# Binder variants against the archaeal phosphomevalonate dehydratase small subunit

Target sequence: MKFACRAITRGRAEGEALVTKEYISFLGGIDKETGIVKEDCEIKGESVAGRILVFPGGKGSTVGSYVLLNLRKNGVAPKAIINKKTETIIAVGAAMAEIPLVEVRDEKFFEAVKTGDRVVVNADEGYVELIE

Starting binder sequence: MSRKKRKLRKKQIKAIKRSGSIQEALRKLRRLYLKSMGHISPKVSRLFDAVDEAFRILGGSYDEESMEALVIFVDVILAQ

Predicted starting complex, target first:
């Protein structure tokens, strides 16, 4: 199934989805050396490394850009990020870390996607594809 | 960080605080970088372009969060 997206940063990625429905203080709650989520949330203990990270949005954190940059530097960044609403700090962090970031507004995507699903993010062409 | 980069950083932070829009700030940051460093590498040029495009797509006002993001960006380009 393909869903239109608004590309905040360019690129293409394909990988396993890591999905949360929670708004999180997301980036401050990730261990920058391992990519493991330390924040008390439904994905605590999971690694974002090499996955397509899916979440509705962030809860205002000024450190978000630095976390994304450190994750990239340490080789444990997500391959791409999909959210409903993008905060400025996350967008700038993704741009600087060269991580594809897209917004999907179609609720059917968020209802269908589950952790473990194969997802294609094609920011350059403006779509996300849910595979299986 | 070198003395030249510390001086450039100070000028760039002042430019952020004195600007009235994201686009004005980014123009000033690029100009100051080129003037001080004499050259903009392809990597630094890509970072300017990516950040500029992300801000344009997001839209919004020139607020405190945008200025904080630009300060982080200054530190990133000076680390190149």
């Amino acid at each position: 199934m393909k869903f239109a997206c608004r590309a905040i940063t360019r690129g293409r990625a394909e990988g396993e989805a890591l999905v949360t429905k929670e708004y999180i203080s997301f980036l401050g709650g990730i261990d920058k050396e391992t990519g493991i989520v330390k924040e008390d949330c439904e994905i605590k203990g999971e690694s974002v490394a090499g996955r397509i990270l899916v979440f509705p949005g962030g809860k205002g954190s000024t450190v978000g850009s630095y976390v994304l940059l450190n994750l990239r530097k340490n080789g444990v960044a997500p391959k791409a990020i999909i959210n409903k609403k993008t905060e400025t700090i996350i967008a700038v962090g993704a741009a600087m870390a060269e991580i594809p970031l897209v917004e999907v507004r179609d609720e059917k995507f968020f209802e269908a996607v589950k952790t473990g699903d194969r997802v294609v993010v094609n920011a350059d062409e403006g779509y996300v594809e849910l595979i299986e | 960080m070198s003395r030249k980069k510390r001086k450039l950083r100070k000028k760039q932070i002042k430019a952020i605080k004195r600007s009235g829009s994201i686009q004005e700030a980014l123009r000033k940051l690029r100009r100051l970088y080129l003037k001080s460093m004499g050259h903009i590498s392809p990597k630094v040029s890509r970072l300017f372009d990516a950040v500029d495009e992300a801000f344009r797509i997001l839209g919004g006002s020139y607020d405190e969060e945008s200025m904080e993001a630009l300060v982080i960006f200054v530190d990133v380009i000076l680390a190149q």

All structures and effects on binding described here were computed, and would have to be checked by experiment.

## The face against the target's helices

The V76I mutant, in binder helix 4, ranked lower than the starting design, which served as the first template. Isoleucine touched target L69 and M96, just as valine had, but nearby binder I72 lost its contact with target M96. The extra methyl group may have crowded this hydrophobic patch, and valine was retained.

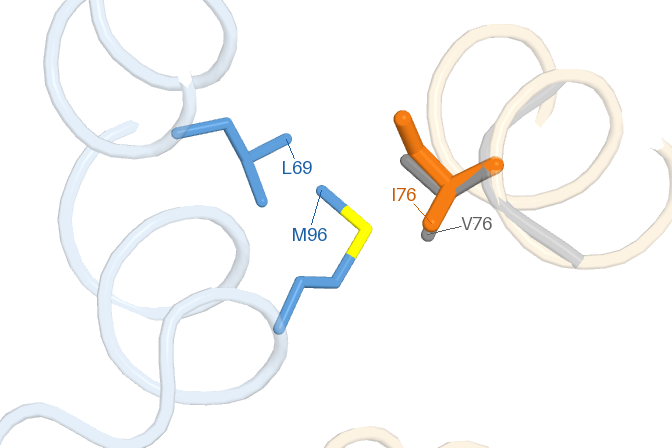
Binder replacement V76I, with the old side chain in gray, the new one in orange and target L69 and M96 in blue. Here and below, any dashes link polar atoms that lie close in one sampled model; the text counts only contacts that most of the models share.

D75E, one position earlier in helix 4, left the ranking essentially unchanged and was not kept. Aspartate and the longer glutamate both only grazed target Y66. Elsewhere, binder E53 came to rest against target R10, without evident benefit.

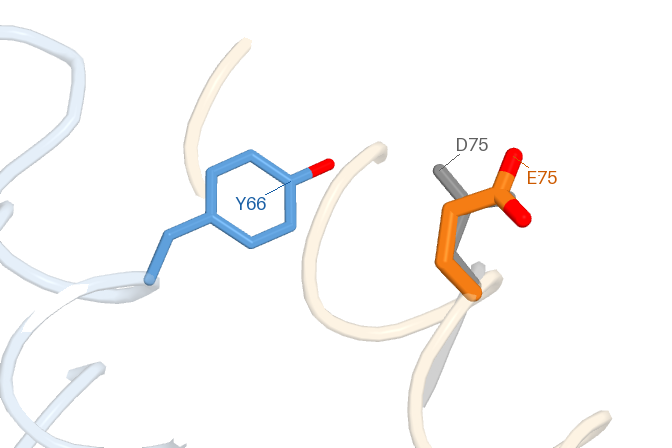
Binder replacement D75E beside target Y66.

F55N, in helix 3, was predicted to bind far worse than the template. Phenylalanine had lain against target T88 and V92, whereas asparagine made no lasting contact with the target. The salt bridge from binder R46 to target E98 also disappeared, as did the contact of binder L58 with target A91. These wider losses suggested that the large nonpolar ring helped to seat the whole helix.

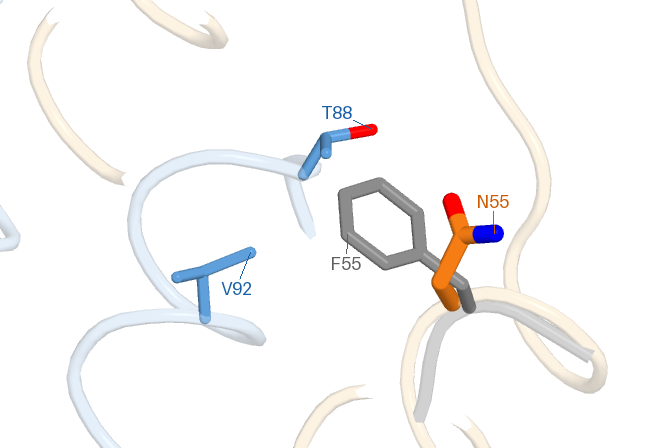
Binder replacement F55N with target T88 and V92.

L47E, also in helix 3, was inferior by the score. The leucine's hydrophobic contact with target M96 gave way to a carboxylate close to the like charge of target E98. In addition, binder R46 lost its salt bridge to that glutamate, and binder I72 separated from target M96. Charge repulsion and poorer packing probably both contributed, and the template stayed as it was.

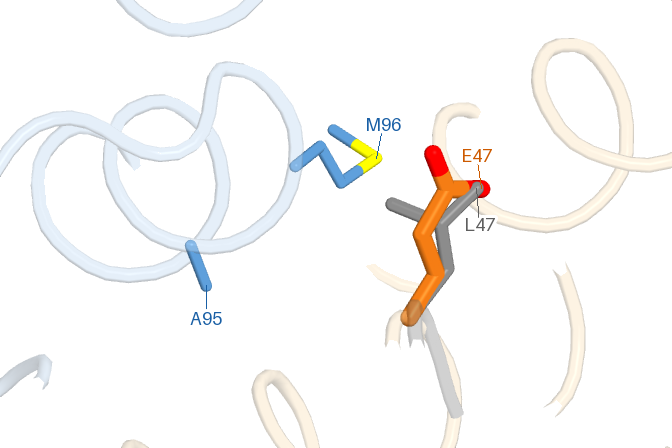
Binder replacement L47E with target A95 and M96.

## The edge along the target's strand and its surroundings

The I57T mutant ranked higher and became the template. At this helix 3 position, both residues formed a backbone hydrogen bond to target R6 and leaned on target R6 and I8, which lie in a strand. The difference was that binder E53 now packed against target R10, but the same contact had arisen with D75E to no effect, so the contacts did not explain the gain. A smaller, more polar side chain may simply have suited a site next to an arginine.

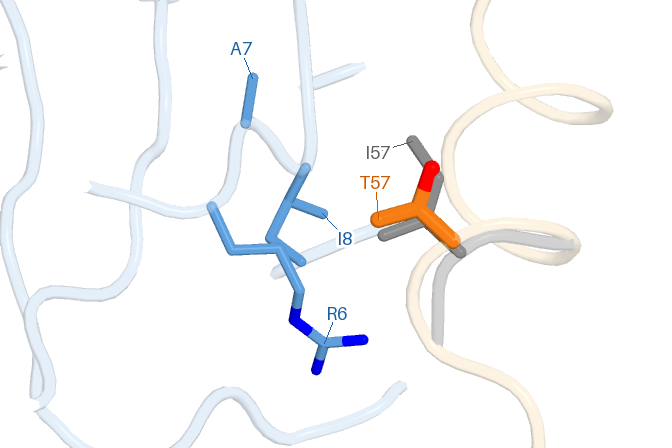
Binder replacement I57T alongside target R6, A7 and I8.

L58A, made on the template carrying T57, was predicted to bind worse and was dropped. Leucine had reached from helix 3 to target T86 and T88, while alanine only brushed these residues and target A91. Other contacts shifted: binder A54 met target A91, binder A50 left target A95, and binder E65 moved from target T88 to I89. A methyl group was apparently too short to fill the space that leucine had occupied.

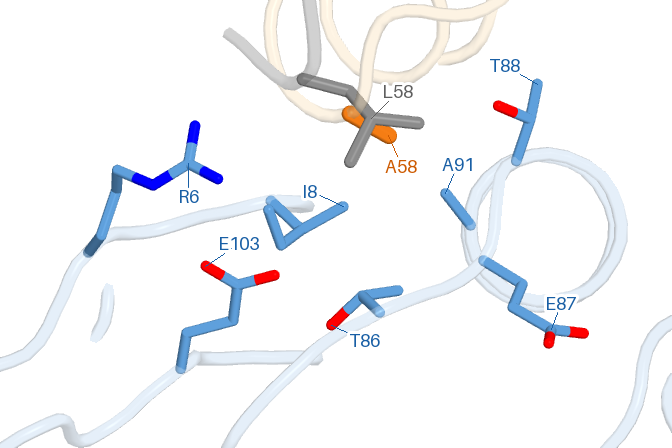
Binder replacement L58A among target residues including T86, T88 and A91.

R3S made no appreciable difference to the ranking and was not carried forward. This position lay in binder helix 1, where neither arginine nor serine engaged the target consistently.

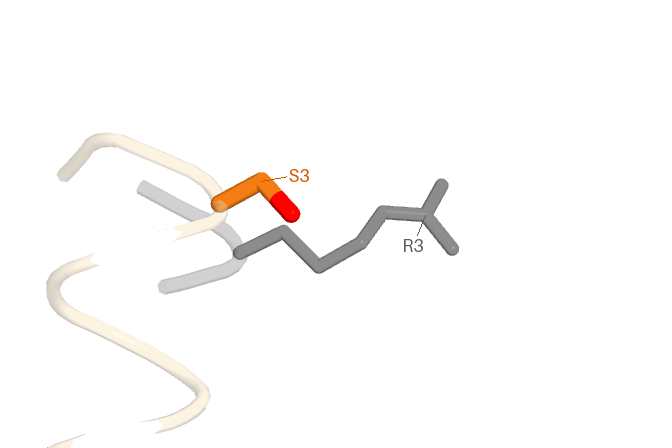
Binder replacement R3S, with no target residue near enough to be drawn.

With F55H, the design ranked far lower than the template. Histidine kept the contact with target V92 but not that with target T88, while binder E65 gained one with target I89. A ring alone was therefore insufficient. Together with F55N, the result suggested that this part of the target helix was a poor environment for polar groups.

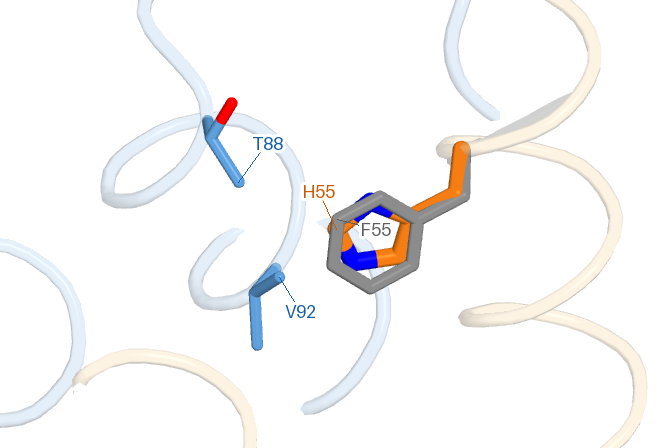
Binder replacement F55H with target T88 and V92.

E65V, in helix 4, scored about level with the template, which was left unchanged. Valine rested on target T88 as glutamate had, so the negative charge seemed unimportant to this contact.

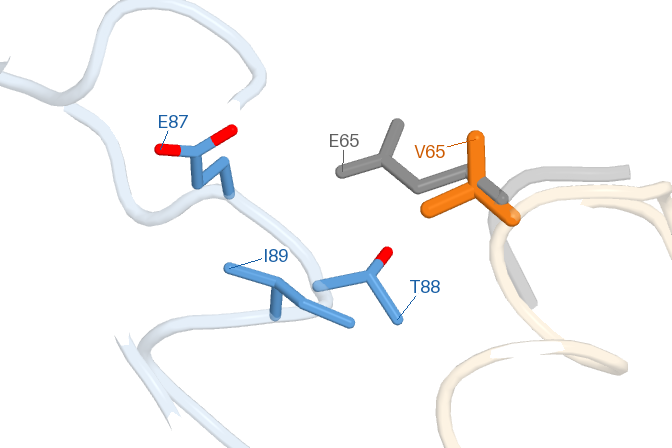
Binder replacement E65V near target E87, T88 and I89.

The E53F mutant was superior by the score and, carrying I57T+E53F, became the template. The helix 3 glutamate had lain against target R10 and formed a salt bridge with it. Phenylalanine gave up the charge pair but spread across target A7, I8, T9 and R10, and neighbouring binder A54 settled against target A91. Broad coverage of the strand and adjoining loop by a flat ring probably outweighed the salt bridge, whose charged groups had to compete with water for each other.

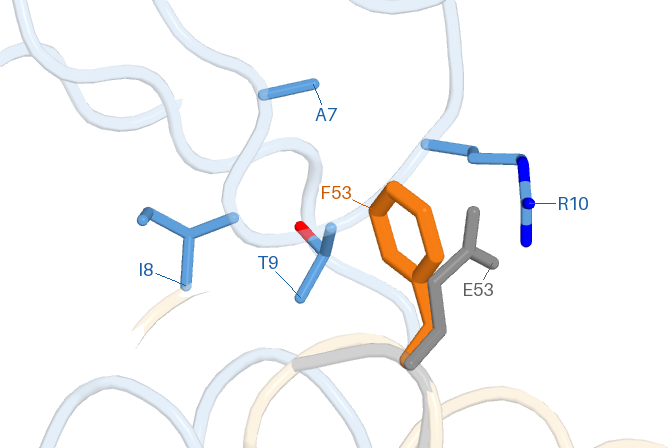
Binder replacement E53F with target A7, I8, T9 and R10.

## The helix 4 face and the other binder helices

E68M was predicted to bind about as well as the template and was not adopted. The helix 4 glutamate had no persistent partner on the target, whereas methionine reached target T62. An added contact was thus not in itself enough to raise the ranking.

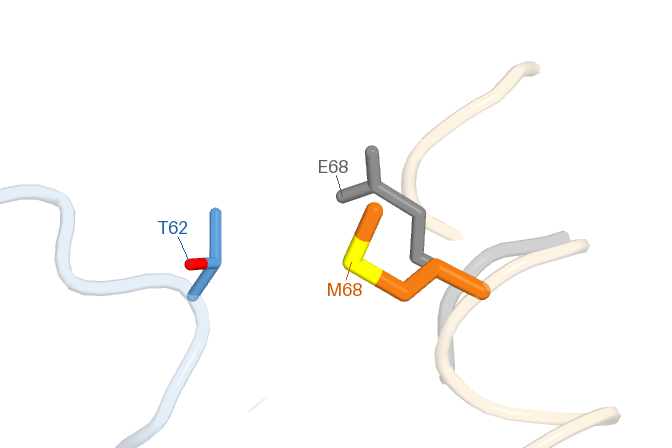
Binder replacement E68M beside target T62.

For V76T, the ranking hardly moved, and valine stayed in the template. Threonine held on to target M96 but lost target L69, while binder K43 gained packing against target E98. Threonine is close to valine in size and shape, so its tolerance, set against the lower rank of V76I on an earlier template, suggested that size mattered more here than strict hydrophobicity.

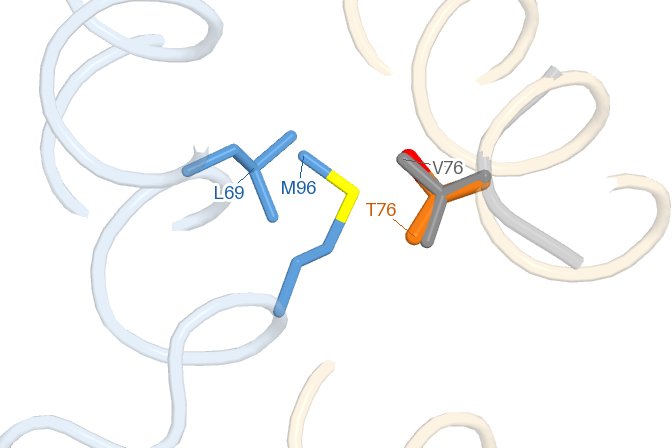
Binder replacement V76T with target L69 and M96.

A69L, in binder helix 4, was predicted to bind better, and the template became I57T+E53F+A69L. Alanine had touched only target V92, while leucine kept that contact and extended to target T62, T88 and I89. Binder E65 shifted from target T88 to I89, binder I72 let go of target S65, and binder K43 packed against target E98. The larger aliphatic side chain most likely filled room between the target's helices that alanine had left empty.

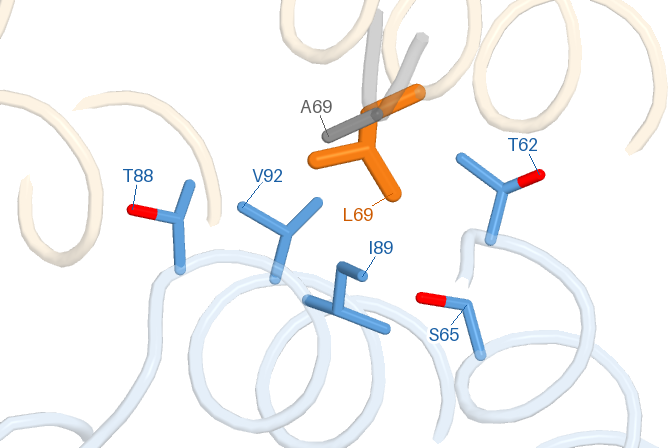
Binder replacement A69L among target T62, S65, T88, I89 and V92.

On this template, E65I ranked neither clearly higher nor lower and was not kept. Glutamate and isoleucine both lay against target I89. As with E65V, a branched nonpolar residue reproduced the existing contact and offered no predicted advantage.

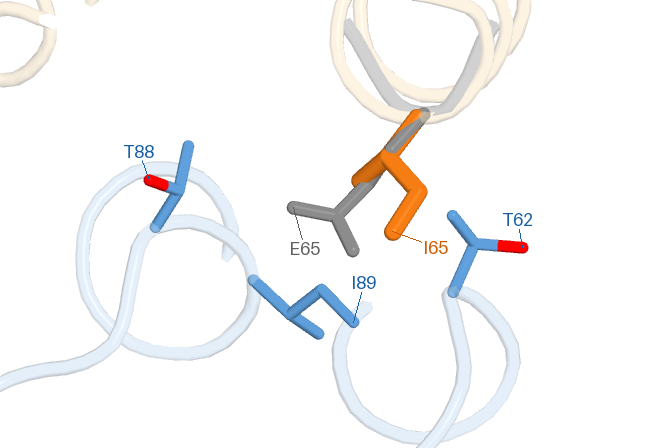
Binder replacement E65I near target T62, T88 and I89.

F55A, back in helix 3, ranked lower, so phenylalanine was retained. Alanine kept neither of the ring's contacts with target T88 and V92, and binder V76 lost touch with target M96. The penalty was smaller than with asparagine or histidine, perhaps because a gap cost less than a polar group at this site. The templates differed, however, so that comparison remained tentative.

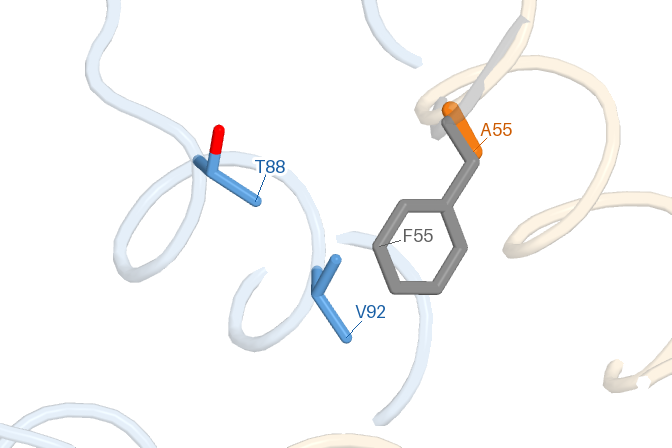
Binder replacement F55A with target T88 and V92.

The L29I mutant was roughly equal to the template by the score and was set aside. Neither isomer at this helix 2 position made sustained contact with the target. Binder V76 again parted from target M96, which suggested that the same loss had not been the main cause of the F55A result.

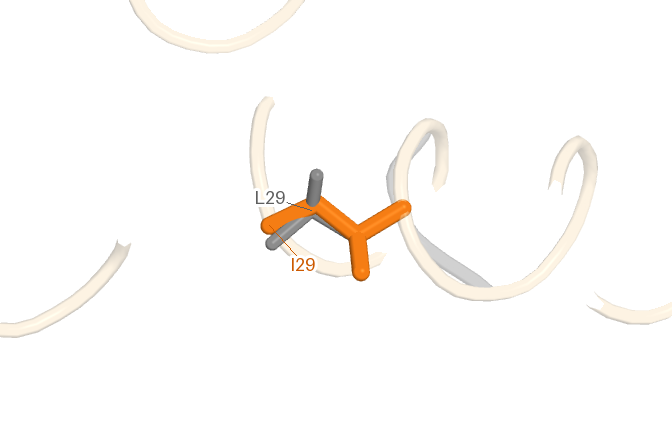
Binder replacement L29I, with no target residue within drawing range.

## The whole interface

The best design overall was I57T+E53F+A69L. It ranked far higher than the starting design, and its interface was predicted with confidence.

Final binder sequence: MSRKKRKLRKKQIKAIKRSGSIQEALRKLRRLYLKSMGHISPKVSRLFDAVDFAFRTLGGSYDEESMELLVIFVDVILAQ

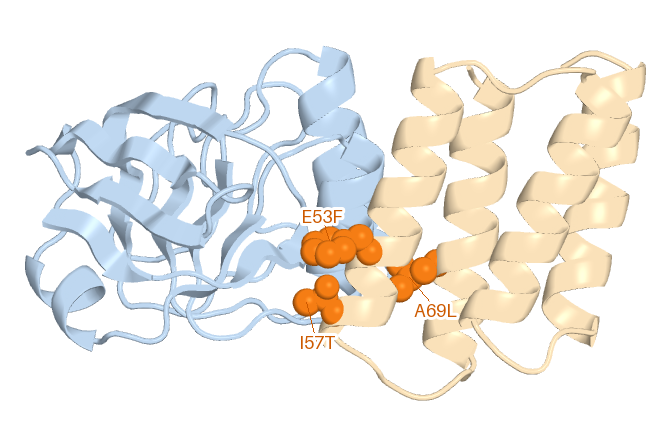
The final complex, with the target in pale blue, the binder in pale orange and the side chains of binder F53, T57 and L69 as orange spheres.

The predictions favored a binder that covered the target's helical surface with well-fitted nonpolar side chains from helices 3 and 4. They called for phenylalanine at binder position 55, against target T88 and V92, and for leucine at position 47 on target M96, at position 58 on target T86, T88 and A91, and at position 69 among target T62, T88, I89 and V92. Binder I72, F73 and a compact residue at position 76 completed the patch around target M96, although I72 and F73 were never varied.

Along the target's strand, the preferred binder residues were phenylalanine at position 53, lying over target A7, I8 and R10, and the small, polar threonine at position 57, with its backbone hydrogen bond to target R6. Binder K43 and R46, also not varied, supplied positive charges opposite target E98. Binder E68 formed a hydrogen bond to target T62 in the final model, but the replacement tried there earlier was neutral, as were those at binder positions 3, 29, 65 and 75.

The changes to avoid, according to the predictions, were a polar or very small residue at binder position 55, shortening of binder L58, extra bulk at binder position 76, and a negative charge at binder position 47 next to target E98.